Side-chain swaps in a nanobody against ribosomal protein bL21

The target is large ribosomal subunit protein bL21 from Saprospira.

Target sequence: MYAIVEIKGQQFKVSEGQEIFVHRLDAKEGDQVTFDKVLLLAKDDTYQVGQPTVEAKVNTTVLEHLKGDKVIVFKKKRRKGYRKKNGHRQSFTKIKIDSIA

Starting nanobody, numbered sequentially along the chain: QVQLQQSGGGLVQAGGSLRLSCAASGRTSSIDYIGWFRQAPGKEREFVGGILSKTRFITYADSVRGRFTISRDDAKATVYLQMNSLKPEDTAVYYCATDKDNWNLTSPEYFDIWGQGTQVTVSS

A model of the two together, with the target as the first chain:
Amino acid sequence: MYAIVEIKGQQFKVSEGQEIFVHRLDAKEGDQVTFDKVLLLAKDDTYQVGQPTVEAKVNTTVLEHLKGDKVIVFKKKRRKGYRKKNGHRQSFTKIKIDSIA
Amino acid sequence: QVQLQQSGGGLVQAGGSLRLSCAASGRTSSIDYIGWFRQAPGKEREFVGGILSKTRFITYADSVRGRFTISRDDAKATVYLQMNSLKPEDTAVYYCATDKDNWNLTSPEYFDIWGQGTQVTVSS
């Protein structure tokens, strides 16, 4: 089972138990945050496509807030100086997908 | 290994149309999502739209919604980007891209496999 959810202008394919990085949320570590802009729900070889959204929610827990260089390290094991530019670091929030319902 | 081969593109007058193709080859069963991105001169690559092959879920950036259409031919493992009502600001190099494990569908830094790029130039 997975969902497509829109968070802060980006779209994510998520499943329960997954940890993902989104643009910085106005929330504290440990907070529970629910997202309702669910565009697709896929379960047991069936699909609900939103028009524009499906009646479903993605419940999450905020794990930590990070700067962009930590997120790049998680995605690729490359030297940080190779890909990084000074002055424009995007802030991210790591969240855990607790449930999709 | 998966490779993406692009075709189409070129010069067109404003209001015109073009269709881009993105043909996947190799171990294509390992990919599900194809995203389209574009890069205008002096700008970063930006999301245009994408398609999940299994569900046929299609999404578009707001700037192209209603003008661009994405489709897929499963037999050819090819995704198409039909671009209608083109504007000079659509001038860019267009890329299709995928990744083995797509969880972020809209940010180019999360894609490891890229087509070679196709120039689209829209004259006023």

All structures and binding changes here come from a computer model judging predicted interfaces, and none is measured.

Assume F57I/T59S/W103V were introduced into the starting nanobody. Is binding to the target predicted to drop?

Prediction: Yes, sharply. In the starting binder, CDR2's Phe57 rests on the target's Ile4, Leu39 and Leu40, Thr59 hydrogen-bonds to target Gln11, and CDR3's Trp103 covers target Phe12, Ile20 and Phe21. With all three made smaller, the model finds no reliable binding arrangement, so no single swap can be blamed. The starting design stays.

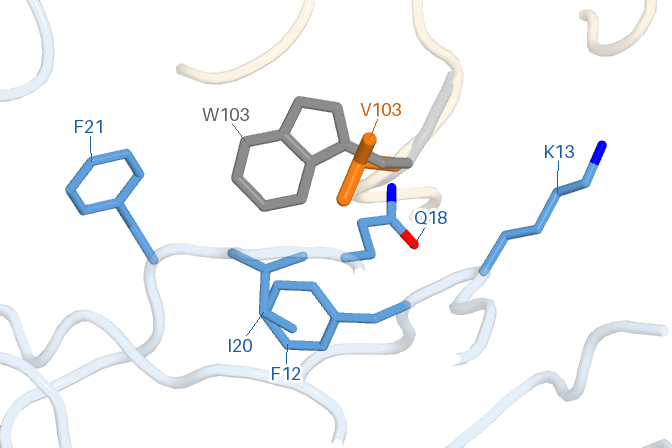
W103V beside target Phe12, Lys13, Ile20 and Phe21, with the old side chain gray, the new one orange and target residues blue. The close-ups each come from a single predicted structure, whose polar contacts are dashed; the text counts only contacts that most of the models share.

If we swap in N102K/W103M, is the binder expected to hold onto the target any differently?

Prediction: Yes, it loses much of its hold. Binder Met103 keeps the backbone hydrogen bond to target Lys13 and the contact with Ile20, but not those with Phe12 and Phe21. Binder Lys102, like the asparagine before it, only grazes target Lys13, though it may add charge repulsion. Both swaps are dropped.

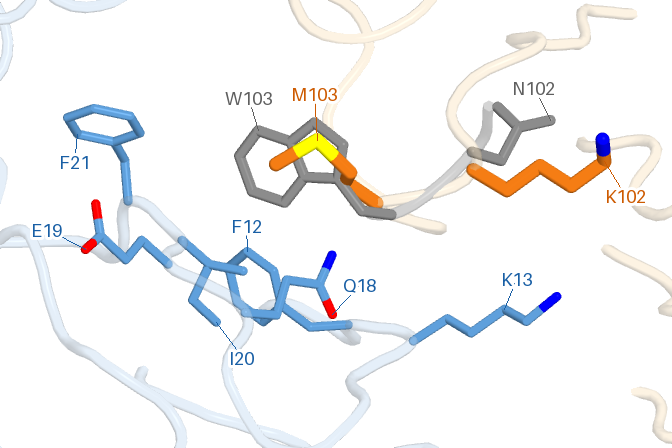
N102K/W103M with target Phe12, Lys13, Ile20 and Phe21.

Would you expect S107D/E109D to destabilise the binder–target complex?

Prediction: No, the complex is likely stabilised. In CDR3, Asp107 hydrogen-bonds to target Gln10 just as serine did, and position 109 has no lasting contact either way. Nearby, binder Asn104 gains a hydrogen bond to target Gln10, and binder Leu105 meets target Lys13, suggesting a better-seated loop. This becomes the best design so far.

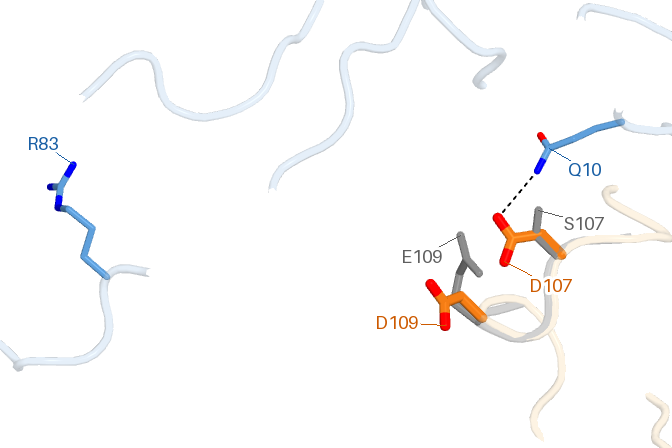
S107D/E109D with target Gln10 and Arg83.

Should T55I/N102V/W103I be considered a predicted gain-of-binding variant?

Prediction: Yes, it gains binding over the best design so far. Binder Ile55 keeps threonine's contacts with target Leu40 and Tyr47, probably suiting these greasy neighbours better, and binder Phe57 now reaches target Val49. Val102 still only brushes target Lys13. Ile103 gives up tryptophan's side-chain contacts but keeps the backbone bond to target Lys13, so the big ring is dispensable here. All three swaps are carried forward.

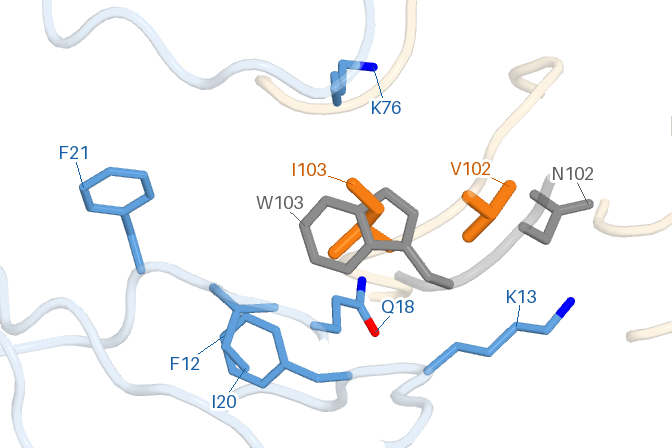
N102V/W103I with target Phe12, Lys13, Ile20 and Phe21.

State how D101G/N104L alters the predicted interaction between the binder and the target.

Prediction: The interaction is greatly diminished. Binder Leu104 still lies against target Gln10 and Phe12, but cannot make asparagine's hydrogen bond to Gln10. A salt bridge from binder Asp109 to target Lys85 also goes. Position 101 makes no stable contact, though glycine could loosen the loop. Neither swap is kept.

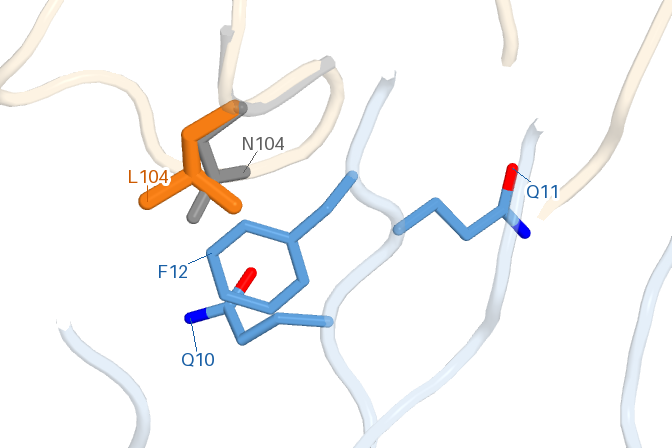
N104L with target Gln10, Gln11 and Phe12.

Assume I103K/N104D were introduced. Is binding predicted to drop?

Prediction: Yes, steeply. Binder Lys103 retains the backbone bond to target Lys13, and Asp104 still hydrogen-bonds to target Gln10, though fitting less closely against it. Binder Leu105 loses its packing with target Gln11, and the Asp109 bridge to target Lys85 breaks. The new charges may be unwelcome beside target Lys13 and Phe12. The variant is set aside.

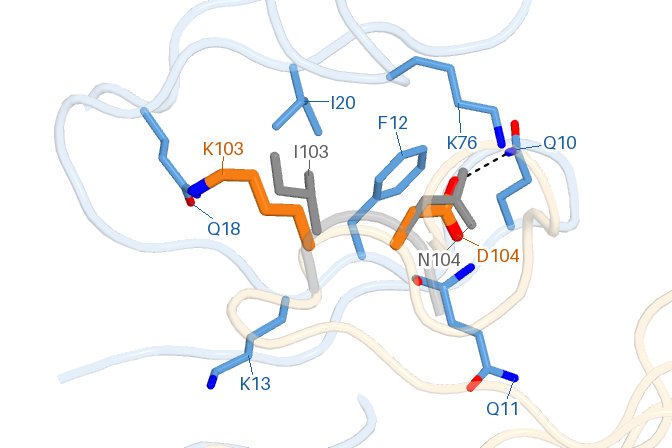
I103K/N104D with target Gln10, Phe12 and Lys13.

With L52E/I55L swapped in, does the modelled binder hold on any differently?

Prediction: Yes, it loses hold. Binder Leu55 keeps contact with target Tyr47 but trades Leu40 for Tyr2 and loses the backbone bond to Tyr47. Binder Phe57 slips off target Val49. Glu52 puts a charge where leucine skimmed target Ile4 and Leu40, probably a poor match for that nonpolar patch. The best design so far stands.

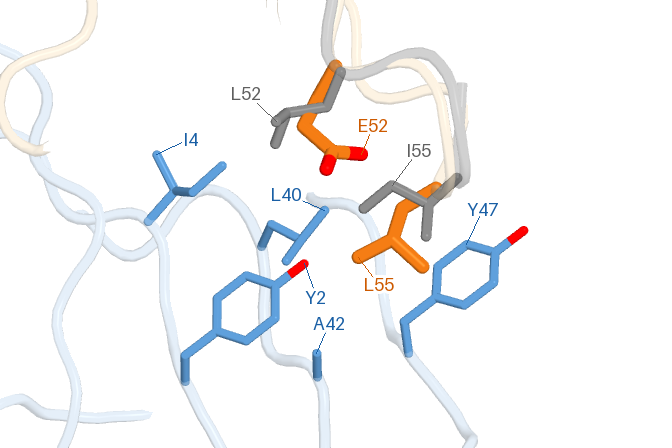
L52E/I55L with target Tyr2, Ile4, Leu40 and Tyr47.

Would you expect D99Y/V102E/N104E to destabilise the complex?

Prediction: Yes, it is likely destabilised severely. Tyrosine cannot form binder Asp99's salt bridge with target Lys77, and glutamates replace Val102, near target Lys13, and Asn104, against target Gln10 and Phe12. The model cannot place this variant with confidence, leaving no new contacts to interpret. It is discarded.

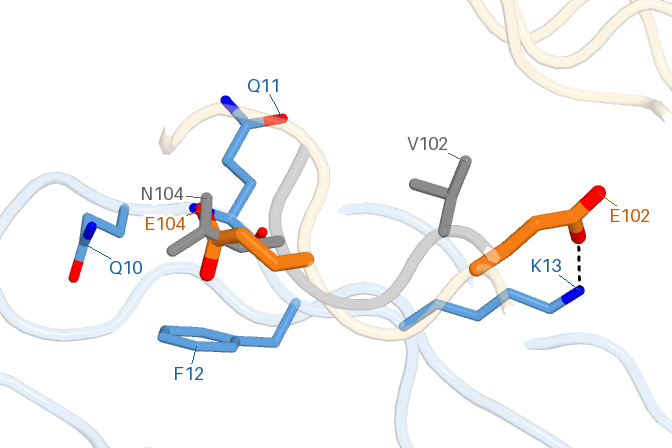
V102E/N104E with target Gln10, Phe12 and Lys13.

Should I34T/D107N count as a gain-of-binding variant in the model?

Prediction: Yes, it gains binding. Binder Asn107 leans against target Gln10 instead of hydrogen-bonding to it, while position 34 in CDR1 makes no sustained contact before or after. The benefit may be indirect: binder Asp32 regains the starting design's salt bridge to target Lys13, Val102 closes on that lysine, and Leu105 reaches target Phe12. Although binder Asp109 loses its bridge to target Lys85, this is the new best design so far.

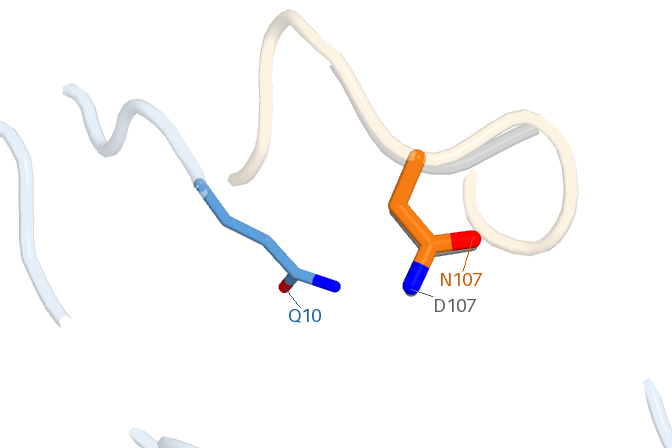
D107N beside target Gln10.

State how L52A/V102L/F111Y changes the predicted interaction.

Prediction: The interaction is diminished. Binder Ala52 loses leucine's light touch on the target, Leu102 sits more loosely on target Lys13 than valine did, and position 111 stays uninvolved. The binder's Asp32 bridge to target Lys13 disappears, as do its Phe57 and Leu105 contacts with target Val49 and Phe12, respectively. The swaps are not retained.

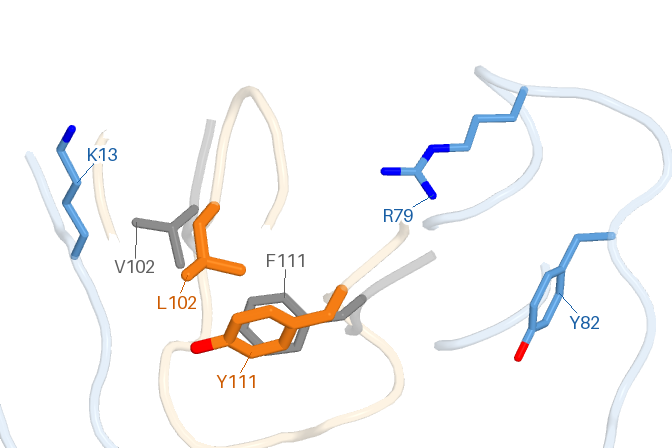
V102L/F111Y with target Lys13, Arg79 and Tyr82.

Assume I55D/T106S were introduced. Is binding predicted to fall?

Prediction: Yes, it falls. Binder Asp55 hydrogen-bonds to target Tyr2 and stays by Tyr47, but leaves Leu40. Ser106 keeps the bond to target Gln11's backbone yet, lacking threonine's methyl group, no longer nestles against that residue. The binder also moves on the target. The new hydrogen bond apparently does not repay the lost packing, and the variant is dropped.

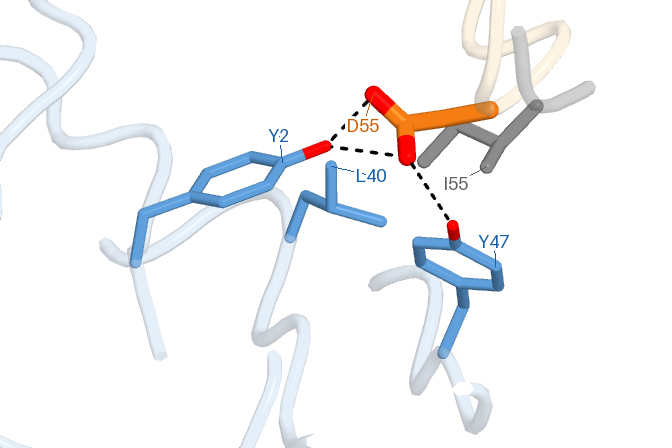
I55D with target Tyr2, Leu40 and Tyr47.

If we swap in F57V/T59H/N104M, is the binder's hold expected to change?

Prediction: Yes, it weakens greatly. Binder Phe57 spans target Ile4, Leu39, Leu40 and Val49, probably too broad a patch for valine. Binder Thr59 and Asn104, which hydrogen-bond to target Gln11 and Gln10, give way to longer side chains. No dependable complex emerges, so the effects cannot be separated. Nothing is carried forward.

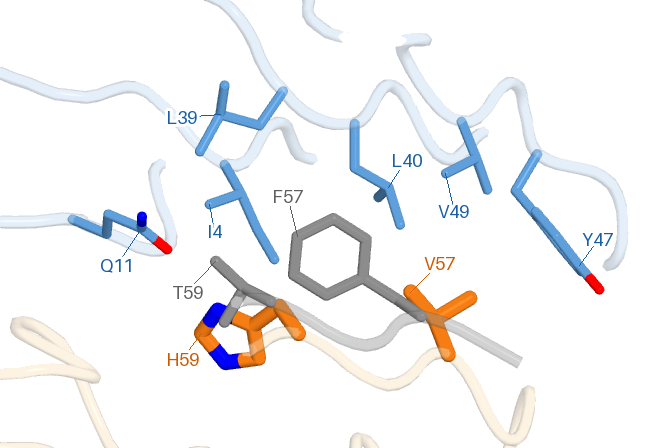
F57V/T59H with target Ile4, Gln11, Leu39, Leu40 and Val49.

Would you expect I55F/I103F/F111Y to destabilise the complex?

Prediction: Yes, it is likely destabilised a great deal. Binder Phe55 exchanges target Leu40 for Ala42, Phe103 loses isoleucine's contact with target Lys75, and Tyr111 merely brushes target Arg79. The binder resettles, perhaps to accommodate the rings. Its Lys54 gains a salt bridge to target Asp45, but its Val102 and Leu105 pull away from target Lys13. The best design so far is unchanged.

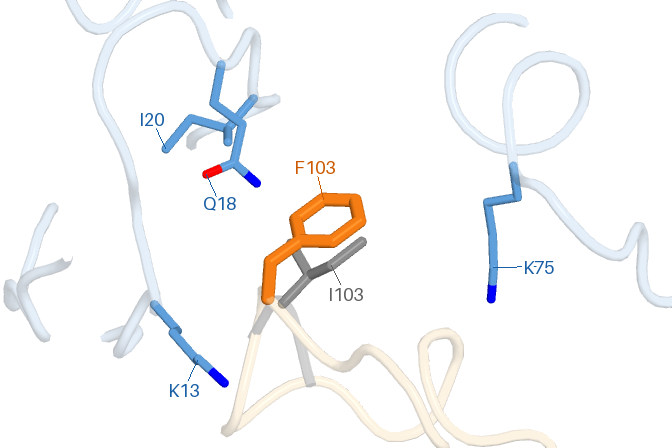
I103F with target Lys13, Gln18, Ile20 and Lys75.

Should L52I/V102I/Y110V be considered a predicted gain-of-binding variant?

Prediction: No, it loses binding heavily. Binder Ile52 only skims target Ile4, and Ile102 lacks valine's close fit to target Lys13. Val110 meets target Phe74 in place of tyrosine's glancing contacts. Binder Asp99 gains a bridge to target Lys77, but Asp32 loses its bridge to target Lys13, which may matter more. The swaps are left behind.

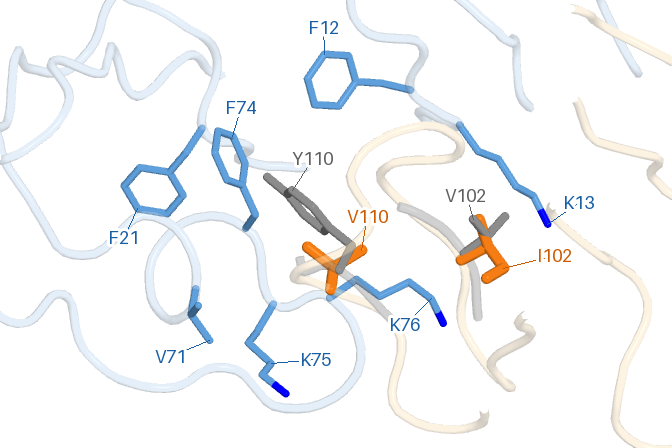
V102I/Y110V with target Lys13, Phe21 and Phe74.

State how R56S/T59L alters the modelled interaction.

Prediction: The interaction is diminished. Binder position 56 remains at the fringe, near target Tyr47 and Val49. Leu59 still touches target Gln11 but has no hydroxyl to bond with it. Binder Thr106 loses its own grip on that glutamine, suggesting that the two threonines support each other, and Phe57 leaves target Val49. Neither swap stays.

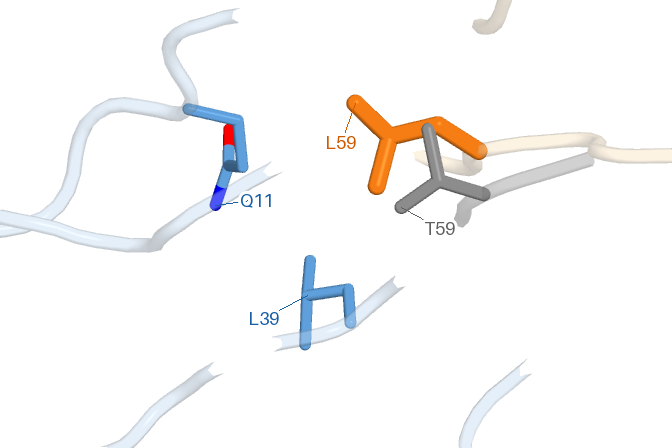
T59L with target Gln11 and Leu39.

Assume D101N/L105T were introduced. Is binding predicted to drop?

Prediction: Yes, it drops. Binder Thr105 keeps the backbone pairing with target Gln11 and adds a hydrogen bond to that backbone, but forfeits leucine's packing against target Ile4, Gln11, Phe12 and Lys13. As position 101 makes no firm contact either way, the lost nonpolar bulk is the likelier cause. The variant is passed over.

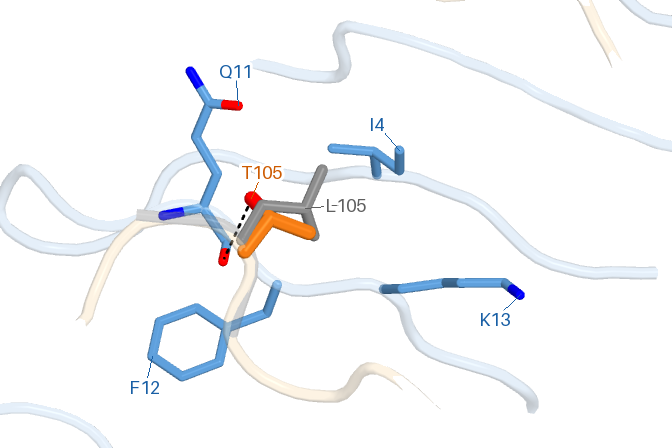
L105T with target Ile4, Gln11, Phe12 and Lys13.

With R56K/I103F/D109E swapped in, is the binder expected to hold on any differently?

Prediction: Yes, it holds far less well. Binder Lys56 loses arginine's faint contacts, and Val102 comes off target Lys13. Yet Phe103 keeps isoleucine's contacts with target Lys13 and Lys75, Glu109 reaches target Ile72, and binder Asp112 gains a salt bridge to target Arg79. The contacts do not explain so large a loss. The swaps are dropped.

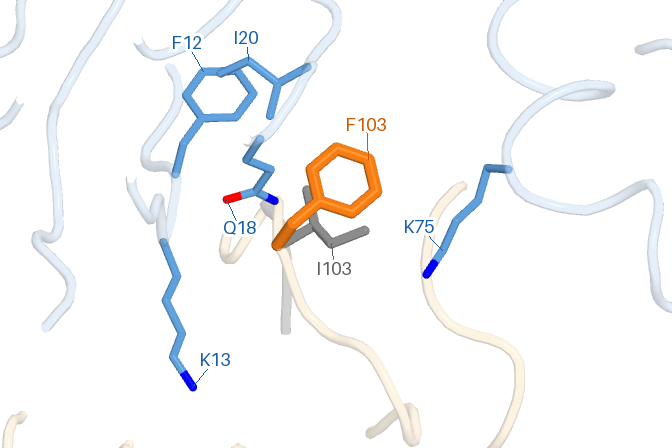
I103F with target Phe12, Lys13, Ile20 and Lys75.

Would you expect I55P/F57L/T59D to destabilise the complex?

Prediction: Yes, it is likely destabilised strongly. Binder Pro55 touches target Leu40, Tyr47 and Val49, but Leu57 hardly reaches the nonpolar patch that phenylalanine covered. Asp59 keeps a hydrogen bond to target Gln11 without threonine's snug fit. Binder Asp32 and Val102 also lose target Lys13. This variant is not kept.

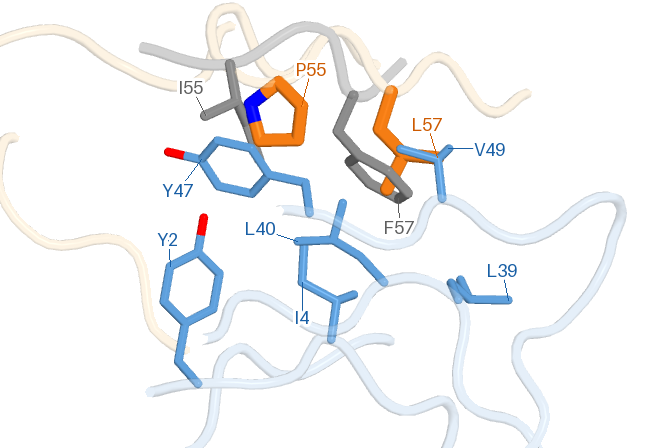
I55P/F57L with target Ile4, Leu39, Leu40, Tyr47 and Val49.

The best design overall is the one reached with I34T/D107N. It differs from the start by I34T/T55I/N102V/W103I/S107N/E109D and is predicted to bind far better, with a confidently modelled interface.

Final sequence: QVQLQQSGGGLVQAGGSLRLSCAASGRTSSIDYTGWFRQAPGKEREFVGGILSKIRFITYADSVRGRFTISRDDAKATVYLQMNSLKPEDTAVYYCATDKDVINLTNPDYFDIWGQGTQVTVSS

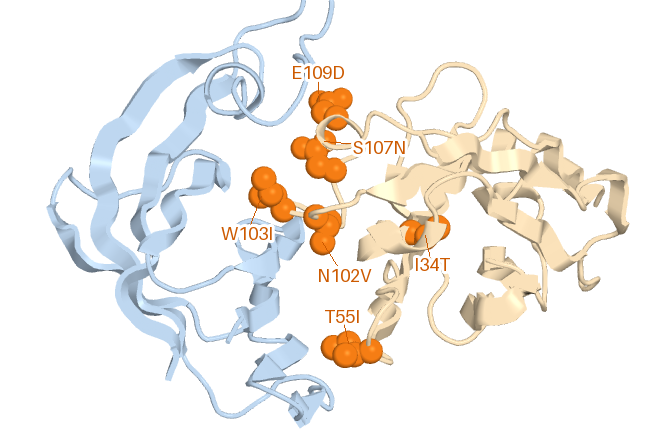
The final complex, with the target pale blue, the binder pale orange and side chains that differ from the start as orange spheres.

What does this target want from a binder? Since the swaps come in groups, preferences at single positions are inferences. On the target's nonpolar patch of Ile4, Leu39, Leu40, Tyr47 and Val49, the predictions favor a broad aromatic ring at binder position 57 and isoleucine at 55.

Along the target's Gln10 to Lys13 strand, they favor backbone hydrogen bonds from binder positions 103 and 105, with Val102, Ile103 and Leu105 supplying nonpolar packing. Small, neutral polar side chains suit the glutamines: binder Thr59 and Thr106 at target Gln11, and binder Asn104 and Asn107 at target Gln10. Binder Asp32 supplies a negative charge for target Lys13.

The predictions argue against shrinking binder Phe57 or Leu105, replacing Thr59 or Asn104, adding charge at 52, 55 or 102 to 104, and enlarging Val102. They also caution against trading close packing along the strand or the patch for a new hydrogen bond or an outlying salt bridge.